Antibody replacements at the surface of Burkholderia chorismate mutase

The target is chorismate mutase from Burkholderia, whose residues carry no prefix: MSLNNLRQRIDALDDEIIERLGARLDLVREVAVLKQQSATPVMQPGRVDEVKARCRARGAPLELRGEFVDALYDLIIGEACRIEYEAMSGNE

The starting antibody Fv, with heavy (H:) and light (L:) chains each numbered sequentially: VH: QVQLVQSGAEVKKPGASVKVSCKAFGYTFTKHYMHWVRQAPGQGLEWVGWINPDSGETNYAQKFQGRVTMTRDTSISTAYMELSRLRSDDTAVYYCARSSDKSSAIAIWGQGTMVTVSS VL: DIQMTQSPSSVSASVGDRVTIACRASESVPIGLNWYQQRPGKAPQLLIYANSYLQSGVPSRFSGSGSGTDFTLTINSLQPEDFATYYCQQSWSSPYTFGGGTKLEIK

Predicted structure:
Amino acid sequence: MSLNNLRQRIDALDDEIIERLGARLDLVREVAVLKQQSATPVMQPGRVDEVKARCRARGAPLELRGEFVDALYDLIIGEACRIEYEAMSGNE
Amino acid sequence: QVQLVQSGAEVKKPGASVKVSCKAFGYTFTKHYMHWVRQAPGQGLEWVGWINPDSGETNYAQKFQGRVTMTRDTSISTAYMELSRLRSDDTAVYYCARSSDKSSAIAIWGQGTMVTVSS
Amino acid sequence: DIQMTQSPSSVSASVGDRVTIACRASESVPIGLNWYQQRPGKAPQLLIYANSYLQSGVPSRFSGSGSGTDFTLTINSLQPEDFATYYCQQSWSSPYTFGGGTKLEIK
Repeated sequence: MSLNNLRQRIDALDDEIIERLGARLDLVREVAVLKQQSATPVMQPGRVDEVKARCRARGAPLELRGEFVDALYDLIIGEACRIEYEAMSGNE
Repeated sequence: QVQLVQSGAEVKKPGASVKVSCKAFGYTFTKHYMHWVRQAPGQGLEWVGWINPDSGETNYAQKFQGRVTMTRDTSISTAYMELSRLRSDDTAVYYCARSSDKSSAIAIWGQGTMVTVSS
Repeated sequence: DIQMTQSPSSVSASVGDRVTIACRASESVPIGLNWYQQRPGKAPQLLIYANSYLQSGVPSRFSGSGSGTDFTLTINSLQPEDFATYYCQQSWSSPYTFGGGTKLEIK
């Protein structure tokens, strides 16, 4: 197995990661519409902690370090919240 | 009009317990988390914890674990905070405060309840 | 726990001045840095939520900025009613810790 072959396989996985993040943000945009219709806040107490705990537990059997998953989901959730707040602002 | 109205001032001896009430008006009580925040005289704000009035789930700052209990009665739209084994450094104004409509920030504050712990 | 450090602890300023107050988090707060004003004898009032969003009814001379670990509250053209104590707070991760406060005094 060549180094070049492994690099190509990593590139393919990176493409899938990016696509999944895009799909996640599409759902976040749908959630933003529902939250505005129901007067639900963008951030609810404890929700960030719940998502990170779930993802940390999901990553553990895959040998993903907890600290890594926490940092990754800080970025992911932070971007989702940013999008939701901008959608809320635009509608005011 | 959204409003939180708290029970009156309390004077307690060390070792006693205190239970502060917070009655909610003007919104659906179960739709928003309730926080408790305290402020010792001349000091800053200190977060005690929250309760989800819908489920009864709570989350407390580590400093208060084992001494604080937050409860609610949804039939009368009232939240409670009980602090046990009181000591003089628990002397503070205790606020109930509701989460914002828009974020996890704390937007609606009660008037505060002074709890004085002295021998 | 995320520790919040405010500076300065107090500041003297004149009406019309621009004042800045800093808040530093010990860990990243991607979004959920809030600012509160507390006048003597009163409950706190929310000014800024989610790093930079102005709470309804708050004058536009207040603004929040920053991300990650370094945050700033700015008051442009200070008014007499702005002399109060200001607190930052993070509501990203429990416990939802406050900064130590900054007292803004009239010069």

All structures and effects on binding described here are computer predictions, not measurements.

How do L:S94K and L:Y96F change predicted binding to the target?

Result: They erode it. In CDR-L3, L:K94 keeps the backbone hydrogen bond to D49 and adds packing there. L:F96 still rests on P45 but lacks the hydroxyl that bonds to the G46 backbone, a plausible source of the loss. The starting Fv remains the template, meaning the best design so far, on which each new design is built and against which it is judged.

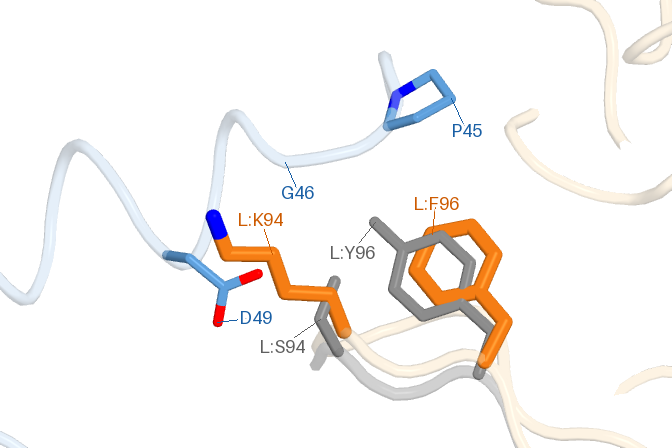
L:Y96F and L:S94K near P45, G46 and D49, with old side chains gray, new ones orange and target residues blue. Each close-up shows one of several predicted models, with close polar atoms joined by dashes; the text goes by what most predictions agree on, which may be fewer bonds.

Is binding predicted to be tighter or looser after L:P30R and L:S94K?

Result: Looser. In CDR-L1, L:R30 reaches L75 as well as D74, and L:K94 again lies against D49. L:I31 also gains contact with R82, and L:W92 with C81. These added contacts do not explain the decline.

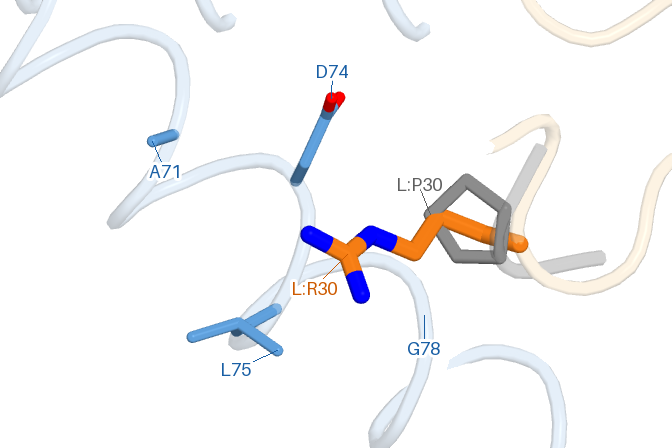
L:P30R beside A71, D74, L75 and G78.

Do H:Y33N and H:K102R make a better, worse or equivalent predicted binder?

Result: A worse one. In CDR-H1, H:N33 still touches P45, but without an aromatic ring or the hydrogen bond to its backbone. In CDR-H3, H:R102 keeps the backbone bond to V42 and the contact with M88 but loses the salt bridge to E92. Either the missing ring or the broken charge pair could be responsible.

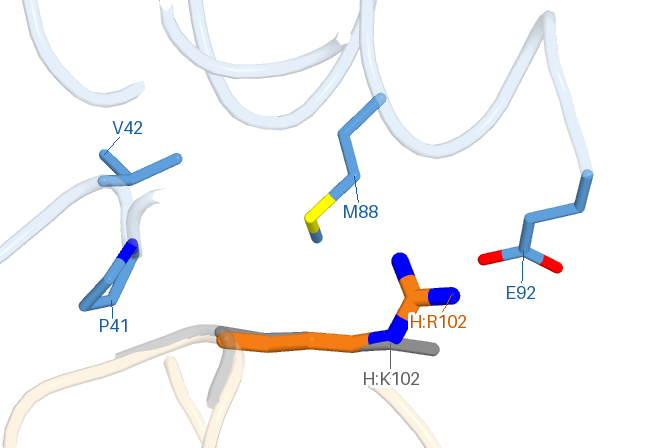
H:K102R with P41, V42, M88 and E92.

What do L:Y49H and L:S93K do to modelled binding?

Result: They weaken it. The framework residue L:Y49 lies against Y85 and M88, whereas the smaller histidine only grazes Y85. In CDR-L3, L:K93 gives up serine's hydrogen bond to D49 and hardly meets that residue, despite their opposite charges. Both losses may contribute.

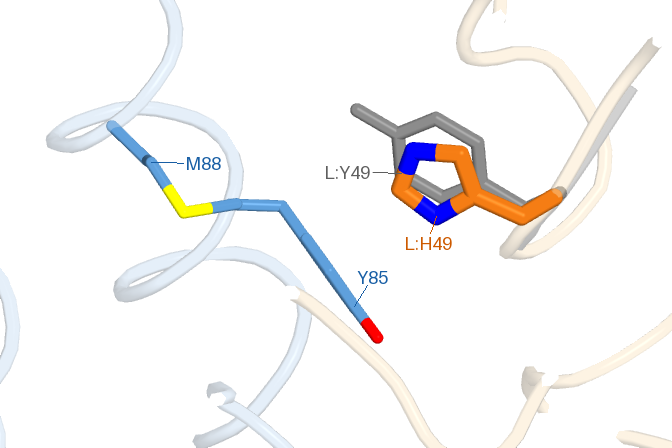
L:Y49H beside Y85 and M88.

Should we expect tighter or looser binding after H:Y33F and H:S104A?

Result: Tighter, by prediction, and both replacements enter the template. H:F33 keeps a ring against P45 while dropping the hydrogen bond, which suggests that nonpolar contact with the proline matters more. In CDR-H3, H:A104 loses packing against M43 but retains the P45 contact and the backbone bond to M43, which needs no serine hydroxyl. The gain cannot be assigned to either replacement alone.

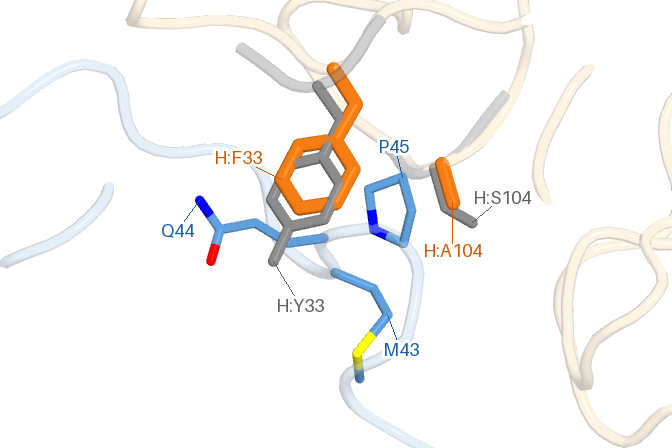
H:S104A and H:Y33F around M43, Q44 and P45.

With L:P30L, L:S93R and L:Y96F, is the predicted binder better, worse or equivalent?

Result: Far worse. L:L30 touches D74 as proline does, but L:R93 trades the hydrogen bond to D49 for a position near the like-charged K52. L:F96 loses the bond to G46, and L:I31 leaves C81. Repulsion and lost hydrogen bonds probably outweigh any relief from H:E57 no longer sitting near E50.

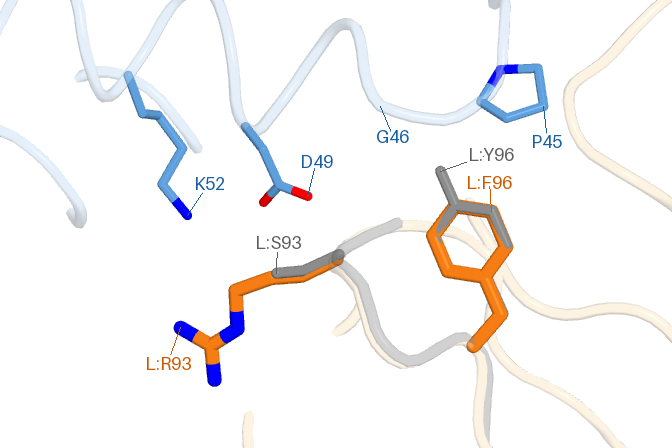
L:Y96F and L:S93R with P45, G46, D49 and K52.

How does computed binding respond to H:P53T and L:N51D?

Result: It improves, and the template takes up both. Neither position, in CDR-H2 and CDR-L2 respectively, holds a lasting contact with the target before or after. Elsewhere, H:H35 now meets P45. An indirect adjustment of the loops is possible, but the contacts do not establish the cause.

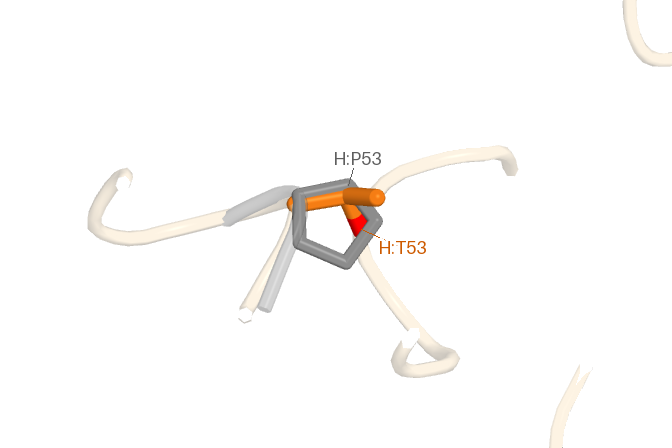
H:P53T, with no target residue near enough to show.

Tighter or looser predicted binding after H:F33Y and L:S93K?

Result: Looser. The restored H:Y33 sits against P45 without recovering its hydrogen bond, so its hydroxyl brings no evident benefit. L:K93 again forfeits the bond to D49. Its presence in two unfavorable designs casts suspicion on this lysine, though neither isolates it.

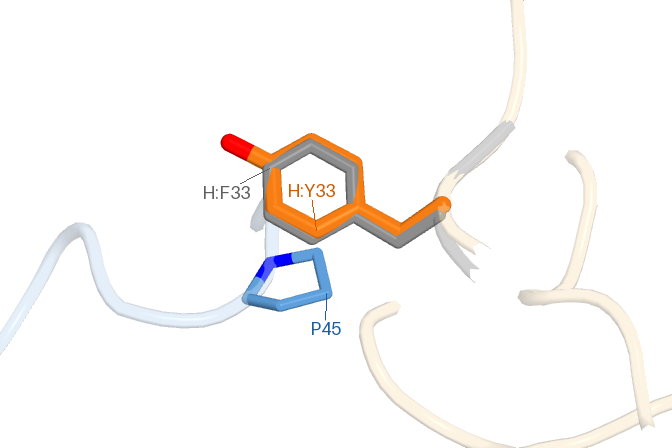
H:F33Y next to P45.

What is the predicted effect of H:D101F and H:S103M on binding?

Result: They erode it severely. In the template's CDR-H3, H:D101 skims A39, T40 and P41, while H:S103 fits against Y85. The new design cannot be placed reliably on the target, so its contacts are unknown. Larger, nonpolar side chains may crowd or reshape this loop.

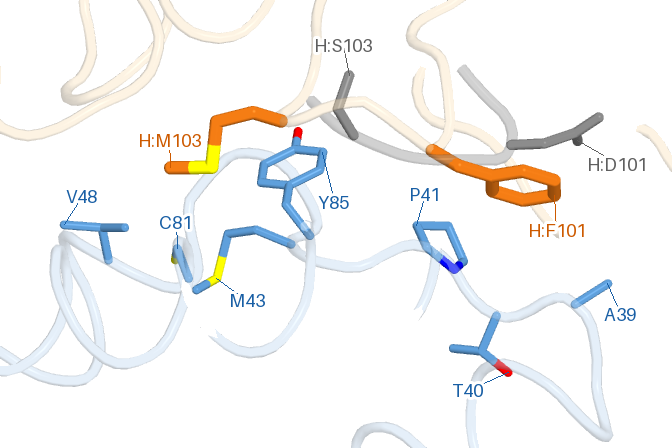
H:D101F and H:S103M with target residues including A39, P41, M43 and Y85.

Does the modelled complex become tighter or looser with H:F33Y and L:Y53S?

Result: Much looser. H:Y33 preserves the P45 contact. In the template's CDR-L2, L:Y53 leans on Y85 and bonds to the E86 backbone, and the short serine does neither. The earlier design containing H:F33Y suffers less, which points tentatively to the loss of L:Y53.

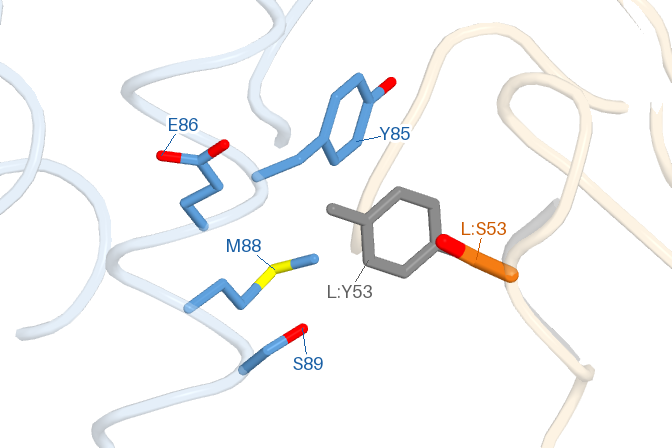
L:Y53S near Y85, E86, M88 and S89.

How do H:W50H, H:D101F and L:Y96S rate in prediction: better, worse or equivalent?

Result: Far worse, with no trustworthy binding arrangement. In the template, H:W50 of CDR-H2 and L:Y96 both press against P45, and the tyrosine also bonds to G46. Shrinking both probably dismantles the aromatic surroundings of the proline. H:D101F, shared with the other design that cannot be placed, may also contribute.

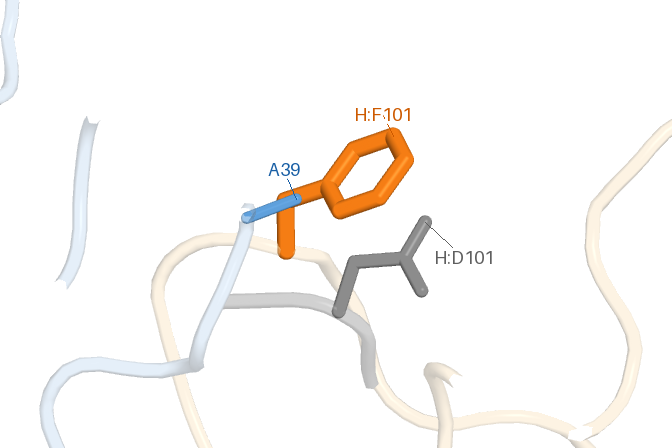
H:D101F beside A39.

How do H:S100F and L:W92K alter expected binding?

Result: Predicted binding falls sharply, and the Fv's position becomes uncertain. In the template's CDR-L3, L:W92 spans V48, D74, I77 and G78 and hydrogen-bonds to D74. A flexible, charged lysine seems a poor substitute for that broad ring. H:S100 in CDR-H3 only brushes P41, but phenylalanine there could disturb the loop.

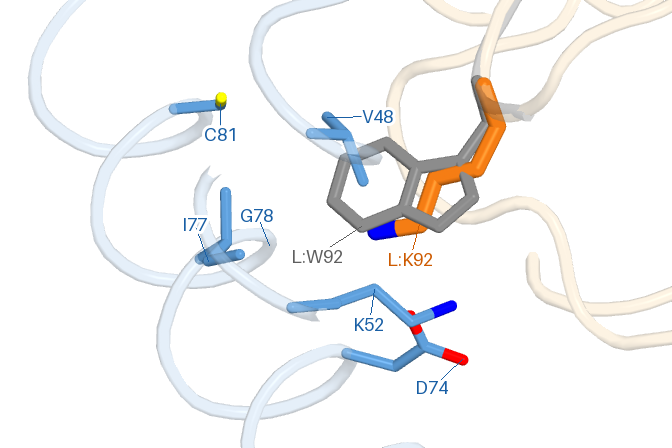
L:W92K, superimposed on the template's pose, among V48, K52, D74, I77, G78 and C81.

Is computed binding tighter or looser with H:F33L, H:A104W and L:S93N?

Result: Much looser. H:L33 still meets P45. H:W104 covers M43, Q44 and P45 but loses the backbone bond to M43, suggesting that its bulk displaces CDR-H3. L:N93 makes only glancing contacts in place of the D49 bond. H:H35 also leaves P45, and both H:K102 and L:Y49 leave M88.

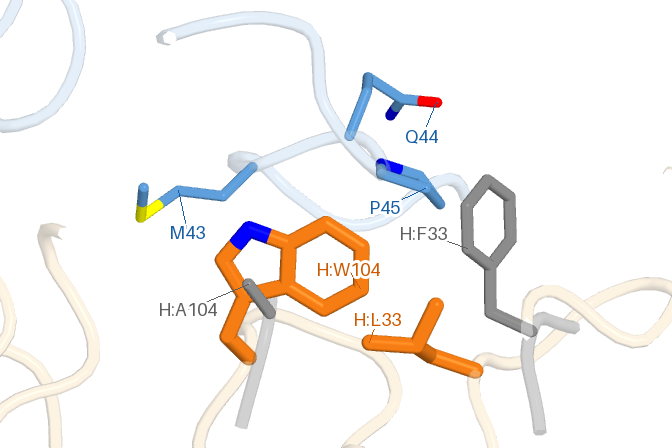
H:A104W and H:F33L around M43, Q44 and P45.

Better, worse or equivalent: what is predicted for L:I31S, L:W92F and L:S93N?

Result: A far worse binder. In CDR-L1, L:S31 keeps Y85 but loses C81. L:F92 loses G78 and cannot hydrogen-bond to D74, while L:N93 bonds to K52 instead of D49. L:P30 shifts from D74 to G78, and H:W50 parts from P45. Thinner coverage of the target helix is a likely contributor.

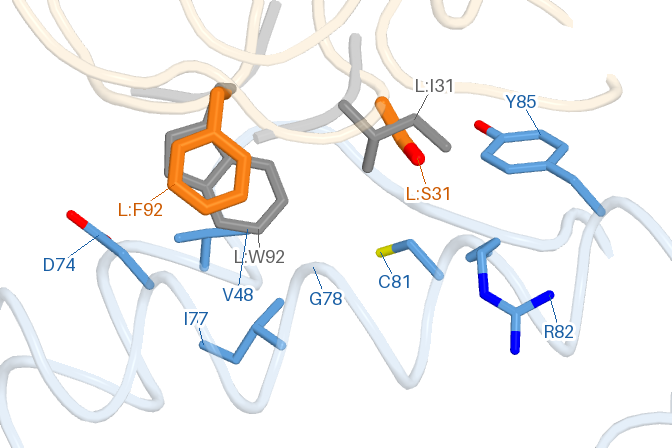
L:W92F and L:I31S with V48, D74, I77, G78, C81 and Y85.

What happens to predicted binding with H:D101S and L:Y96D?

Result: It drops steeply. H:S101 skims the same residues as the aspartate it replaces. L:D96, however, abandons both P45 and the G46 backbone, and L:Y49 loses M88. The likelier cause is the short, charged side chain where a ring otherwise meets the proline.

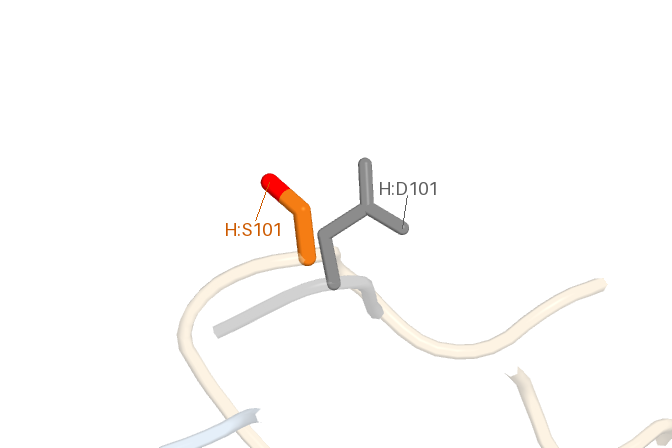
H:D101S, with no target residue within drawing range.

Do L:Y49R and L:Y53W tighten or loosen modelled binding?

Result: They loosen it greatly. L:R49 no longer holds Y85 or M88. L:W53 spreads over Y85, E86 and S89 but lacks the bond to the E86 backbone. Although L:I31 gains R82, the disruption appears to reach the heavy chain, where H:K102 loses M88 and H:A104 loses both P45 and its backbone bond to M43.

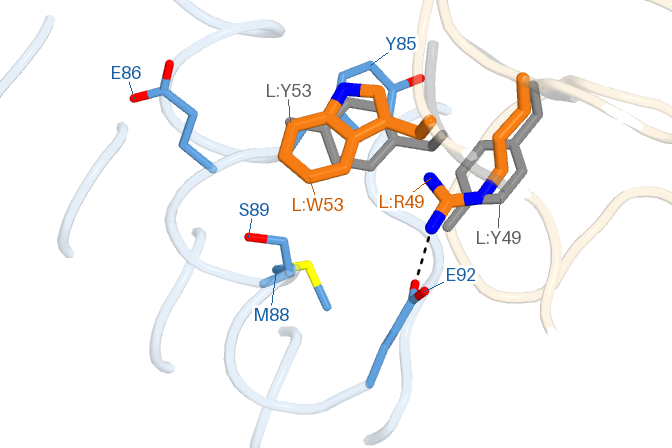
L:Y53W and L:Y49R beside Y85, E86, M88, S89 and E92.

Is a design with L:P30A, L:I31M and L:S91D expected to be better, worse or equivalent?

Result: A better predicted binder, and all three replacements are kept. The longer, flexible L:M31 adds R82 to its contacts with C81 and Y85, while L:A30 eases away from D74. Position L:91 in CDR-L3 has no persistent target contact with either side chain. H:A104 gains Q44 and L:W92 gains C81, though L:S93 loses its bond to D49. A closer fit along the helix may explain the gain, but no single replacement can take the credit.

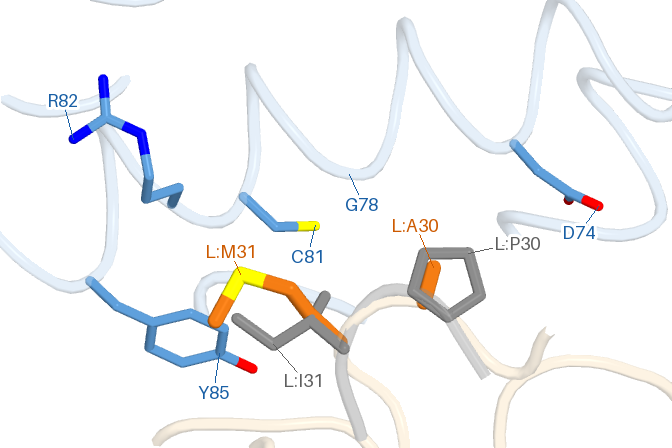
L:I31M and L:P30A along D74, G78, C81, R82 and Y85.

Which design is best overall? It combines H:Y33F, H:P53T, H:S104A, L:P30A, L:I31M, L:N51D and L:S91D. It is predicted to bind far better than the starting Fv, and its interface is modelled with confidence.

Its sequence: VH: QVQLVQSGAEVKKPGASVKVSCKAFGYTFTKHFMHWVRQAPGQGLEWVGWINTDSGETNYAQKFQGRVTMTRDTSISTAYMELSRLRSDDTAVYYCARSSDKSAAIAIWGQGTMVTVSS VL: DIQMTQSPSSVSASVGDRVTIACRASESVAMGLNWYQQRPGKAPQLLIYADSYLQSGVPSRFSGSGSGTDFTLTINSLQPEDFATYYCQQDWSSPYTFGGGTKLEIK

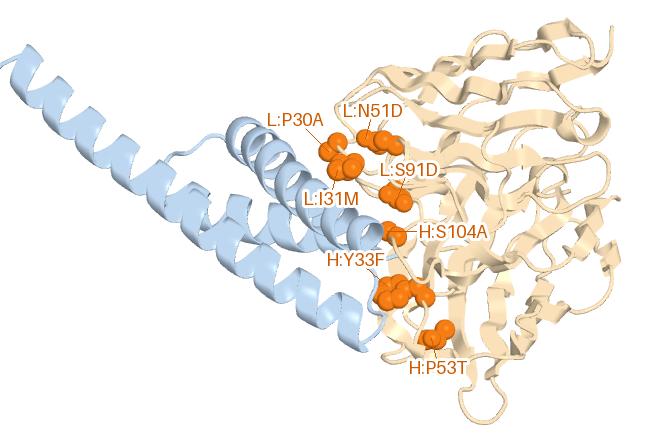
The whole final complex, with the target pale blue, the binder pale orange and side chains that differ from the start as orange spheres.

What does this target want from a binder? Because the replacements come in groups, preferences at single positions are inferences. The predictions favor rings around P45, supplied by H:F33, H:H35, H:W50 and L:Y96, with the tyrosine hydroxyl bonding to G46. They also favor backbone pairing of H:K102 with V42 and of H:A104 with M43, with a small side chain at H:104.

Along the helix from D74 to M88, the predictions favor broad, largely nonpolar coverage. That means tryptophan at L:92, which also bonds to D74, a hydrophobic side chain such as methionine at L:31, and tyrosines at L:49 and L:53 against Y85. Near D49 they favor keeping the serines at L:93 and L:94, although only the backbone bond from L:S94 persists in the best design.

The predictions disfavor added bulk in CDR-H3, smaller or charged substitutes for the interface aromatics, and positive side chains at L:93 or L:94, even with the acidic D49 close by. Extra contacts alone are a poor guide, since several designs gain some and are still predicted to bind less well.